Designing an antibody Fv against a Ruminococcus leucine-rich repeat protein

The target is a leucine-rich repeat domain-containing protein from Ruminococcus, possibly a single domain of it: GIASGAFDGCTSLNSINIPDNIRIIEDYTFCDCTSLKQLFLSRNISHIYSRALENCTLLEKITIYDKIEYIADNAFEGCDKLTIYGIKGSYAEQYANEHNIPFEELDTIY

The starting Fv, numbered sequentially along each chain (H: marks heavy, L: light, and target residues have no prefix): VH: QVQLQQSGAELMNPGASVKISCKSTGYTFKQSILEWVKQRPGHGLEWMGEIEVVIGRTNHNEKFKGKAIFTADASSNTAYMELSSLTSEDSAVYYCARYIGGPKTLKAYWGQGTLVTVSA VL: DVLMTQTPLSLPVSLGDQASISCRSSQTLLRSSGNNYLEWYLQKPGQSPKLLIYKASNRASGVPDRVSGSGSGTDFTLKISRVEAEDLGVYYCFQDLKYPYTFGGGTKLEIK

The predicted pose of the binder on its target:
Amino acid sequence: GIASGAFDGCTSLNSINIPDNIRIIEDYTFCDCTSLKQLFLSRNISHIYSRALENCTLLEKITIYDKIEYIADNAFEGCDKLTIYGIKGSYAEQYANEHNIPFEELDTIY
Amino acid sequence: QVQLQQSGAELMNPGASVKISCKSTGYTFKQSILEWVKQRPGHGLEWMGEIEVVIGRTNHNEKFKGKAIFTADASSNTAYMELSSLTSEDSAVYYCARYIGGPKTLKAYWGQGTLVTVSA
Amino acid sequence: DVLMTQTPLSLPVSLGDQASISCRSSQTLLRSSGNNYLEWYLQKPGQSPKLLIYKASNRASGVPDRVSGSGSGTDFTLKISRVEAEDLGVYYCFQDLKYPYTFGGGTKLEIK
């Protein structure tokens, strides 16, 4: 996995792809990445821990697939522009609704 | 709507153990980070620690490490705190709390508190 | 541990007065993003604490405009522009930046 806080406070980071072998986004990994516009999770991500993407104020989209098992309550706190994309009826949709985050169903092409 | 319902008041002998429950309704409990807070009579609030319910990971205020054990049962939507080797210093109201954050909002949900009284 | 010091310990007011409560932390609560990890709570007698302010200046849902937070770094202030009976109780500041999370000692807002 990516170590806790690996990119914590990286205010210049614009975009990153998470490798397919990574299953866990650890605590604070992208906390305060205030320039992050694109984060591409693999289909294998199962856990997103505390404050992992807190204050990613420019992040507009995150796609969360069906292997997701846990997203901390505060993982997306302060992501002012975020929409979660996922499978209708999935954990990702339930999470989005409970945390008042807009949700969009994935296009079938993806 | 989210509600946290705690177990009822406990009167305990010194040296005993007590287990306090905090049951969540209204939201999926397994997403929760549950906070535990102590308030002695005439004193302020004191953060005891927290548990990430689905994975069982805990963070303790060092003061309470060895005193308090946090557990949870996601199937029953209930978190637990066990206090051991009770003394008069453990007489307090204990709260559980959960926070749910969104883009421009934060909601805090607190249980009603559980009074533990340790007899002299 | 981050020590949180509140002043005053007791704040007697008349209804309609402005009230101001200070919280000082022993370490900065400000992150590079510009966010301060400081919350304010009100606890009325016999009740659980209620969140009023998060990230130093944001009002929680349902909190009236007369309640506001300000400050940065190590010095924070809660203000109530026109105290009403529902504002009476004990106010606590709280930091959630560094483990262990810590509360201030409390400020009792009460009628003169």

All structures and changes in binding described here come from computation, not measurement.

1. When L:L97Y is introduced into the starting design, predicted binding declines. The leucine, in CDR-L3, only grazes target R51, and with tyrosine the complex can no longer be modelled with confidence. One possibility is that the larger ring disturbs the neighbouring L:D96, which forms a salt bridge with R51. The starting design remains the current lead.

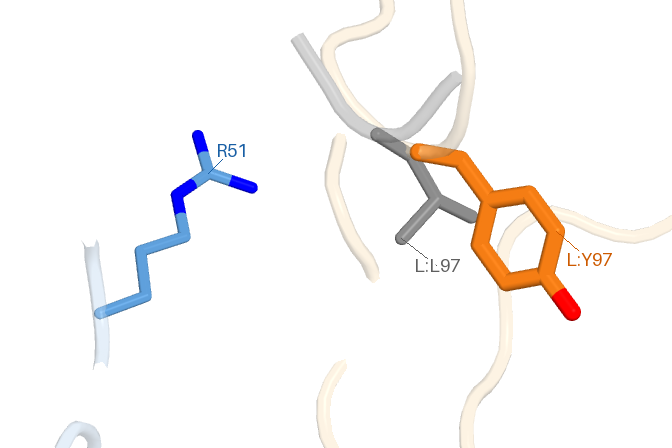
L:L97Y beside target R51, with the old side chain in gray, the new one in orange and target residues in blue. Each close-up shows one of several predicted models, with close polar atoms joined by dashes; some don't hold up in repeat predictions, and the text doesn't count them.

2. With H:I55L, H:K107Y and L:N35V together, predicted binding comes out stronger than for the current lead. In CDR-H2, leucine rests against Y49 as isoleucine did. In CDR-H3, a lysine with no stable partner gives way to a tyrosine that hydrogen-bonds to N100. In CDR-L1, valine trades a hydrogen bond to N55 for close packing against it. Elsewhere, H:Q31 switches from packing against Y91 to hydrogen bonding with it, and H:K104 gains a backbone hydrogen bond to D80. The credit cannot be divided here, and all three substitutions are carried into the new lead.

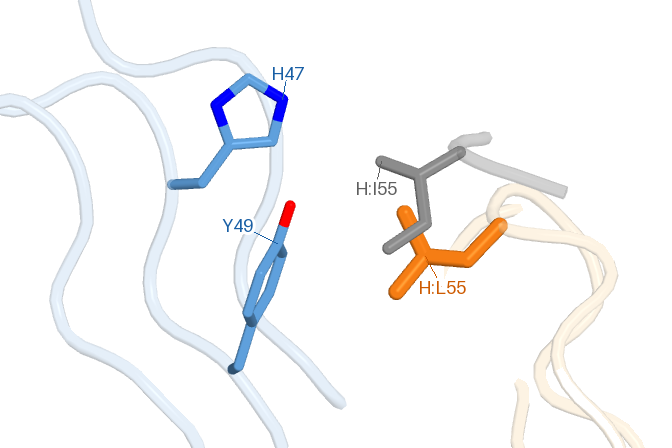
H:I55L with target H47 and Y49.

3. The combination of H:S32F, H:Y107V and L:Y37R seems to hurt predicted binding badly. In the lead, H:S32 of CDR-H1 brushes D73, H:Y107 hydrogen-bonds to N100, and L:Y37 of CDR-L1 hydrogen-bonds to D32 and N55. The variant gives no reliable model of the complex. Crowding by phenylalanine and the loss of the tyrosine hydroxyls are both plausible causes, but this design cannot separate them. None of the substitutions is kept.

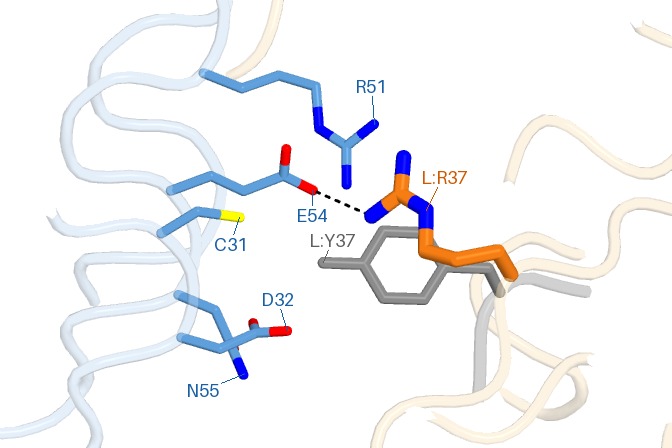
L:Y37R with target C31, D32, R51, E54 and N55.

4. Following H:G101A, predicted affinity increases relative to the current lead. The glycine, in CDR-H3, makes only glancing contact with D73 and H99, whereas alanine sits against E77. The added methyl group probably fills a small gap, and it may also stiffen the loop, since alanine allows fewer backbone conformations than glycine. This design becomes the lead.

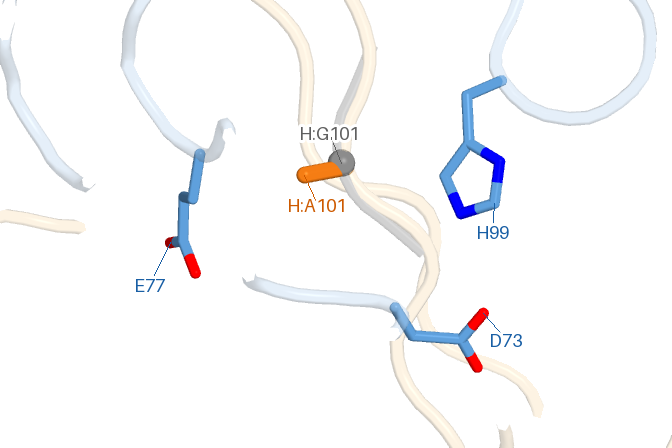
H:G101A with target D73, E77 and H99.

5. When L:S32E is introduced, predicted binding declines sharply. This CDR-L1 serine lies at the edge of G9 and T11, and glutamate finds no lasting partner. L:Y101 gains a hydrogen bond to R51, but packing is lost between L:Y37 and R51 and between H:K30 and Y91. The flanking binder residues engage the acidic D8 and D32, so a longer, negatively charged side chain may be both awkward to fit and repelled. The serine stays.

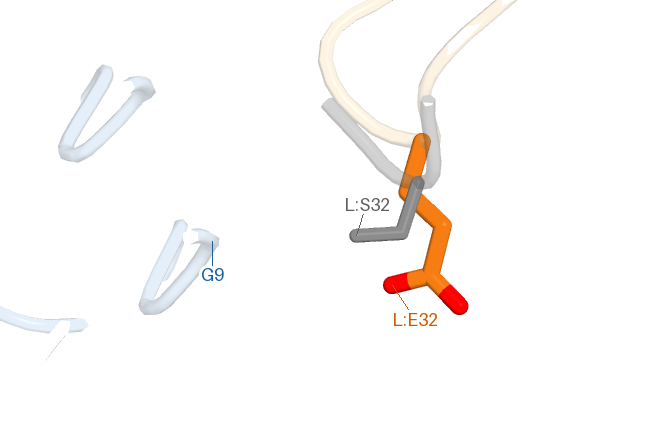
L:S32E near target G9.

6. With H:Y107M, predicted binding comes out weaker than for the current lead. Methionine has no hydroxyl to continue the hydrogen bond to N100 and makes no persistent target contact. New packing between H:P103 and D80 does not compensate. The result favors tyrosine, although it does not tell us whether the hydrogen bond or the ring's support of CDR-H3 matters more. The lead is unchanged.

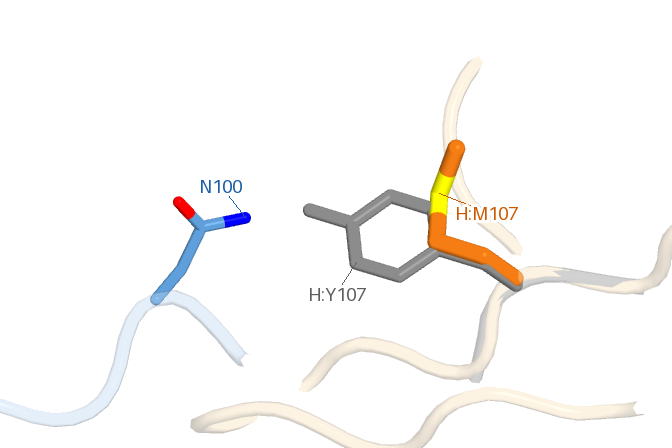
H:Y107M near target N100.

7. Taken together, H:G102H, H:Y107L and L:R31Y seem to do serious harm to predicted binding. H:G102 of CDR-H3 lightly touches D80 and H99, H:Y107 reaches N100, and L:R31 of CDR-L1 forms salt bridges with D8 and D32. The variant cannot be placed on the target with confidence. Removing a positive charge from an acidic patch is an obvious suspect, but the design also adds bulk at a glycine and gives up the tyrosine favored in design 6. All three substitutions are dropped.

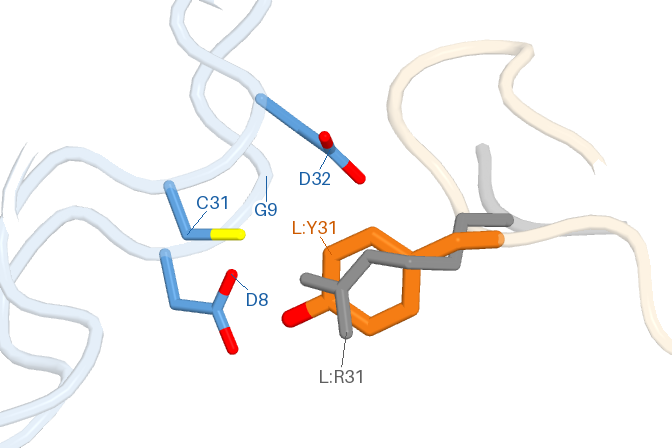
L:R31Y, overlaid on the pose of the current lead, with target D8, G9, C31 and D32.

8. Following H:Q31H, predicted affinity stays about level with the current lead. This CDR-H1 glutamine lies against Y70 and Y95 and hydrogen-bonds to D73, Y91 and E98. Histidine keeps only the backbone-to-backbone hydrogen bond with D73, and its ring nestles against Y91 and Y95. The bond from H:Y107 to N100 also disappears. Ring packing may offset the lost polar contacts, but with no clear gain the glutamine is retained.

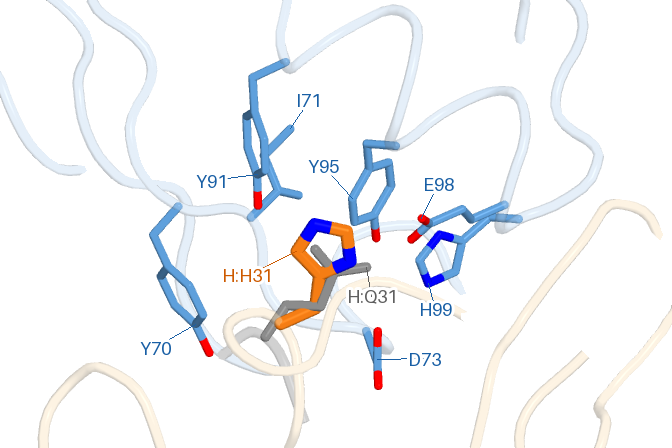
H:Q31H with target Y70, I71, D73, Y91, Y95, E98 and H99.

9. When H:S32Y is introduced, predicted binding declines steeply. The serine makes only marginal contact with D73, yet replacing it with tyrosine leaves no trustworthy model of the complex. Phenylalanine at this position was part of the poor result in design 3, so the likely reading is that an aromatic ring does not fit. A residue with little contact need not have empty space beside it. The lead keeps its serine.

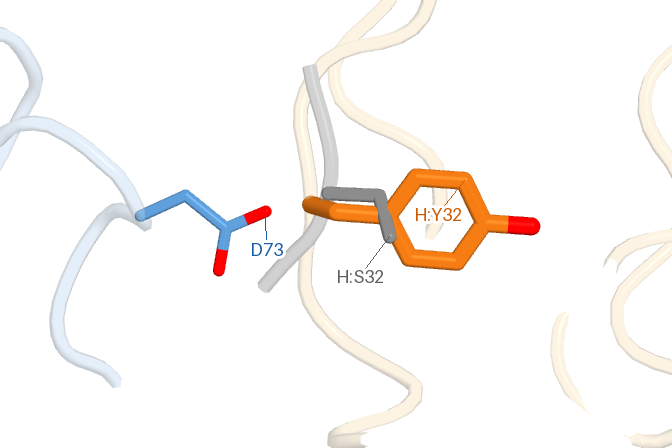
H:S32Y beside target D73.

10. With H:Y99F, L:S32K and L:S33L, predicted binding comes out far weaker than for the current lead. H:Y99 of CDR-H3 skims D73, L:S32 skims G9 and T11, and L:S33 fits against D32 and hydrogen-bonds to it. The variant's binding mode is uncertain. Leucine cannot supply that hydrogen bond, and lysine, like the glutamate of design 5, may be too long for L:32. Neither explanation is tested separately, and the lead stands.

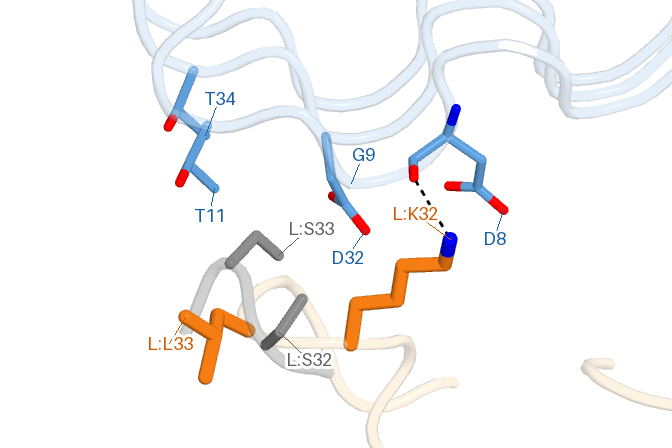
L:S32K and L:S33L with target D8, G9, T11, D32 and T34.

11. H:R98H seems to hurt predicted binding greatly. The arginine, at the base of CDR-H3, forms a salt bridge with D73. Histidine is shorter and mostly uncharged at neutral pH, and it scarcely reaches the aspartate. H:Y27 picks up packing against D73 and hydrogen bonds to D73 and H99, without rescuing the design. The salt bridge therefore looks like an anchor of the interface, and the arginine stays.

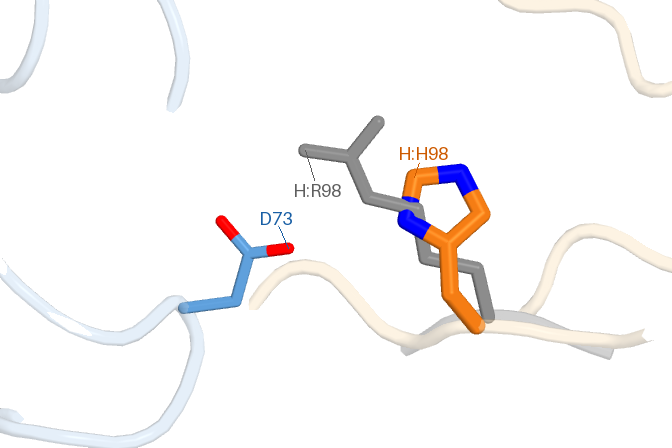
H:R98H with target D73.

12. Following H:L55W, predicted affinity decreases markedly from that of the current lead. Leucine rests against Y49, while the tryptophan variant yields no dependable placement on the target. Since isoleucine and leucine both make this contact, the site appears to suit a medium-sized aliphatic side chain, and the rigid indole is probably too large. Leucine is retained.

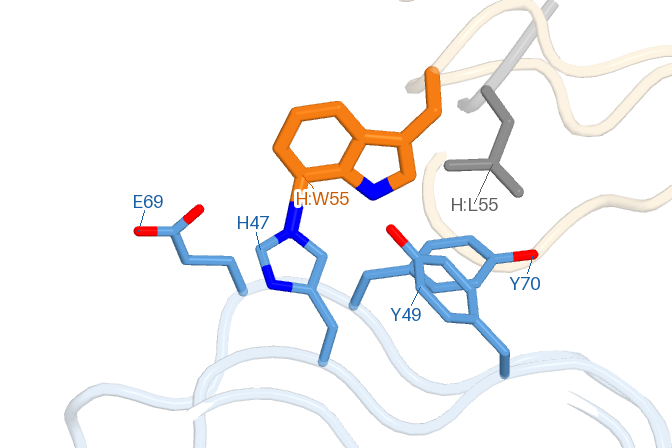
H:L55W with target H47, Y49, E69 and Y70.

13. When H:Y27F, H:R98S and L:Y101G are introduced, predicted binding declines heavily. Before the change, H:Y27 of CDR-H1 leans on E98, H:R98 pairs with D73, and L:Y101 of CDR-L3 lightly contacts Y28 and R51. None of the replacements holds a steady target contact. H:S32 gains a hydrogen bond to D73, but H:T28 loses its backbone bond to E98, and H:K30 loses its hold on Y91 and the E69 backbone. Design 11 suggests that losing the arginine could be enough, though the other substitutions may contribute. None is carried forward.

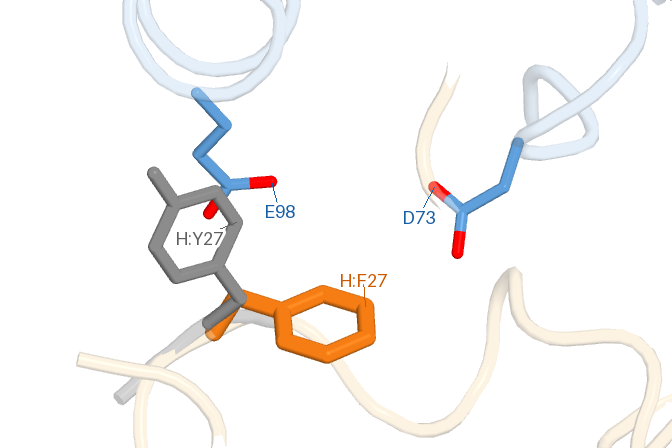
H:Y27F with target D73 and E98.

14. With H:V54D, predicted binding comes out about equal to the current lead. Aspartate lies against Y70 just as this CDR-H2 valine does. Nearby, H:E52 gains packing and a hydrogen bond with Y70, while H:Y107 loses its bond to N100. Tolerance of a charge suggests that the position is partly exposed to solvent. The lead does not change.

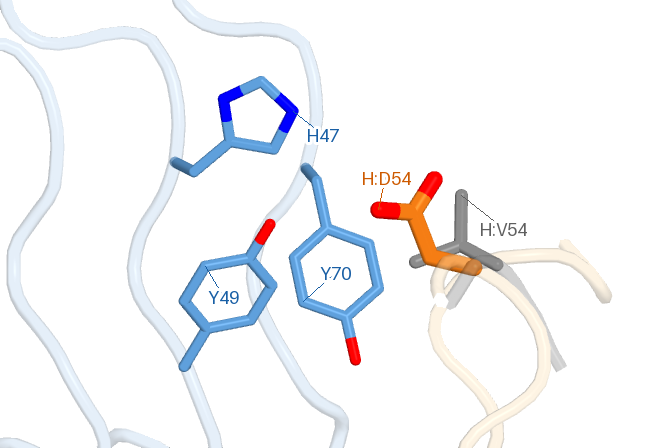
H:V54D with target H47, Y49 and Y70.

15. H:V54F seems to help predicted binding. Phenylalanine keeps the contact with Y70 and extends to H47. Further packing appears between H:L55 and Y70, H:P103 and D80, and L:K55 and E77. The ring probably covers aromatic surface that valine and aspartate are too short to reach. The H:Y107 bond to N100 is again absent, so that bond alone is unlikely to explain design 6. This design becomes the lead.

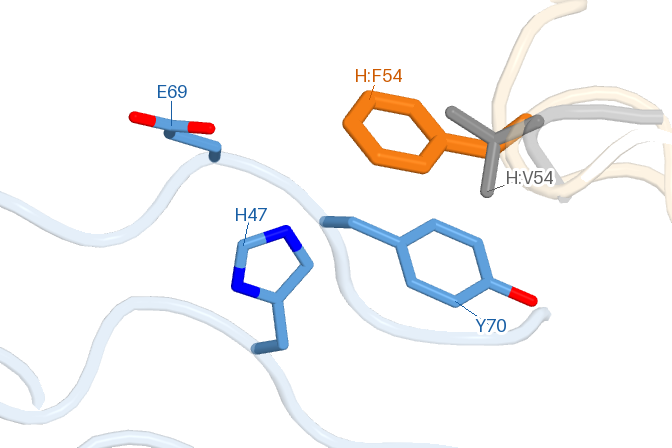
H:V54F with target H47, E69 and Y70.

16. Following H:T28D, H:R57T and H:I100F, predicted affinity decreases sharply relative to the current lead. H:T28 of CDR-H1 hydrogen-bonds to Q94 and E98, H:R57 of CDR-H2 forms a salt bridge with D27, and H:I100 of CDR-H3 sits against H99. No convincing complex emerges for the variant. It puts a negative charge beside E98, removes the positive partner of D27 and adds bulk at H99, any of which could be responsible. The substitutions are discarded.

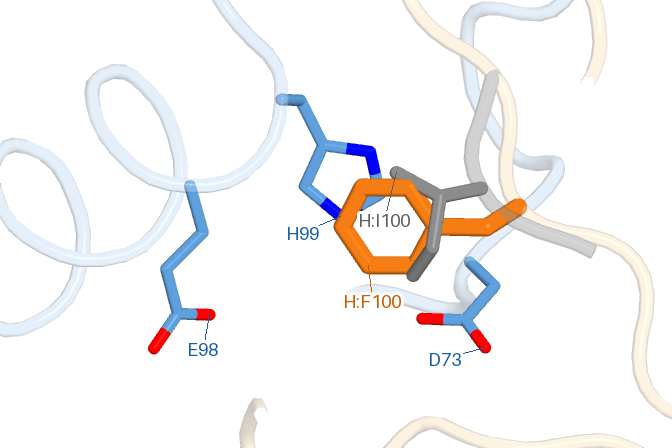
H:I100F with target D73, E98 and H99.

The best design overall is design 15, which carries H:V54F, H:I55L, H:G101A, H:K107Y and L:N35V. Its interface is modelled with confidence, and it is predicted to bind far better than the starting Fv.

Its sequence is: VH: QVQLQQSGAELMNPGASVKISCKSTGYTFKQSILEWVKQRPGHGLEWMGEIEVFLGRTNHNEKFKGKAIFTADASSNTAYMELSSLTSEDSAVYYCARYIAGPKTLYAYWGQGTLVTVSA VL: DVLMTQTPLSLPVSLGDQASISCRSSQTLLRSSGVNYLEWYLQKPGQSPKLLIYKASNRASGVPDRVSGSGSGTDFTLKISRVEAEDLGVYYCFQDLKYPYTFGGGTKLEIK

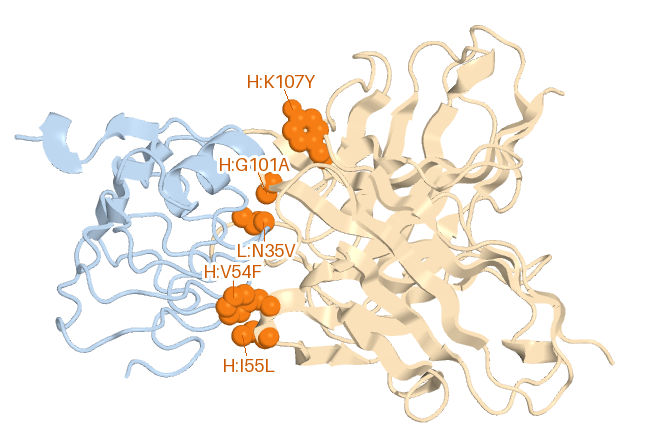
The whole final complex, with the target in pale blue, the binder in pale orange and the side chains that differ from the start as orange spheres.

Against this target, the predictions favor positive side chains opposite the acidic residues. The evidence is clearest for H:R98 at D73. The final model also pairs H:R57 with D27, L:R31 with D8 and D32, and L:K55 with E54 and E77, while L:D96 meets the basic R51. None of these other pairings was tested alone, nor were the hydrogen bonds from H:T28 to Q94 and E98, L:S33 to D32, and L:Y37 to E54 and N55.

The aromatic patch of H47, Y49 and Y70 is best served by phenylalanine at H:54 beside a medium-sized aliphatic residue at H:55. In CDR-H3, the predictions prefer alanine at H:101, against E77, and tyrosine over methionine at H:107. Glutamine and histidine serve about equally at H:31, next to Y91 and Y95.

The predictions argue against large rings at H:32, H:55 and L:97, glutamate at L:32, and giving up the arginine at H:98. Added bulk is favored only where the surface appears to have room for it, and a faint existing contact is no guarantee of that room.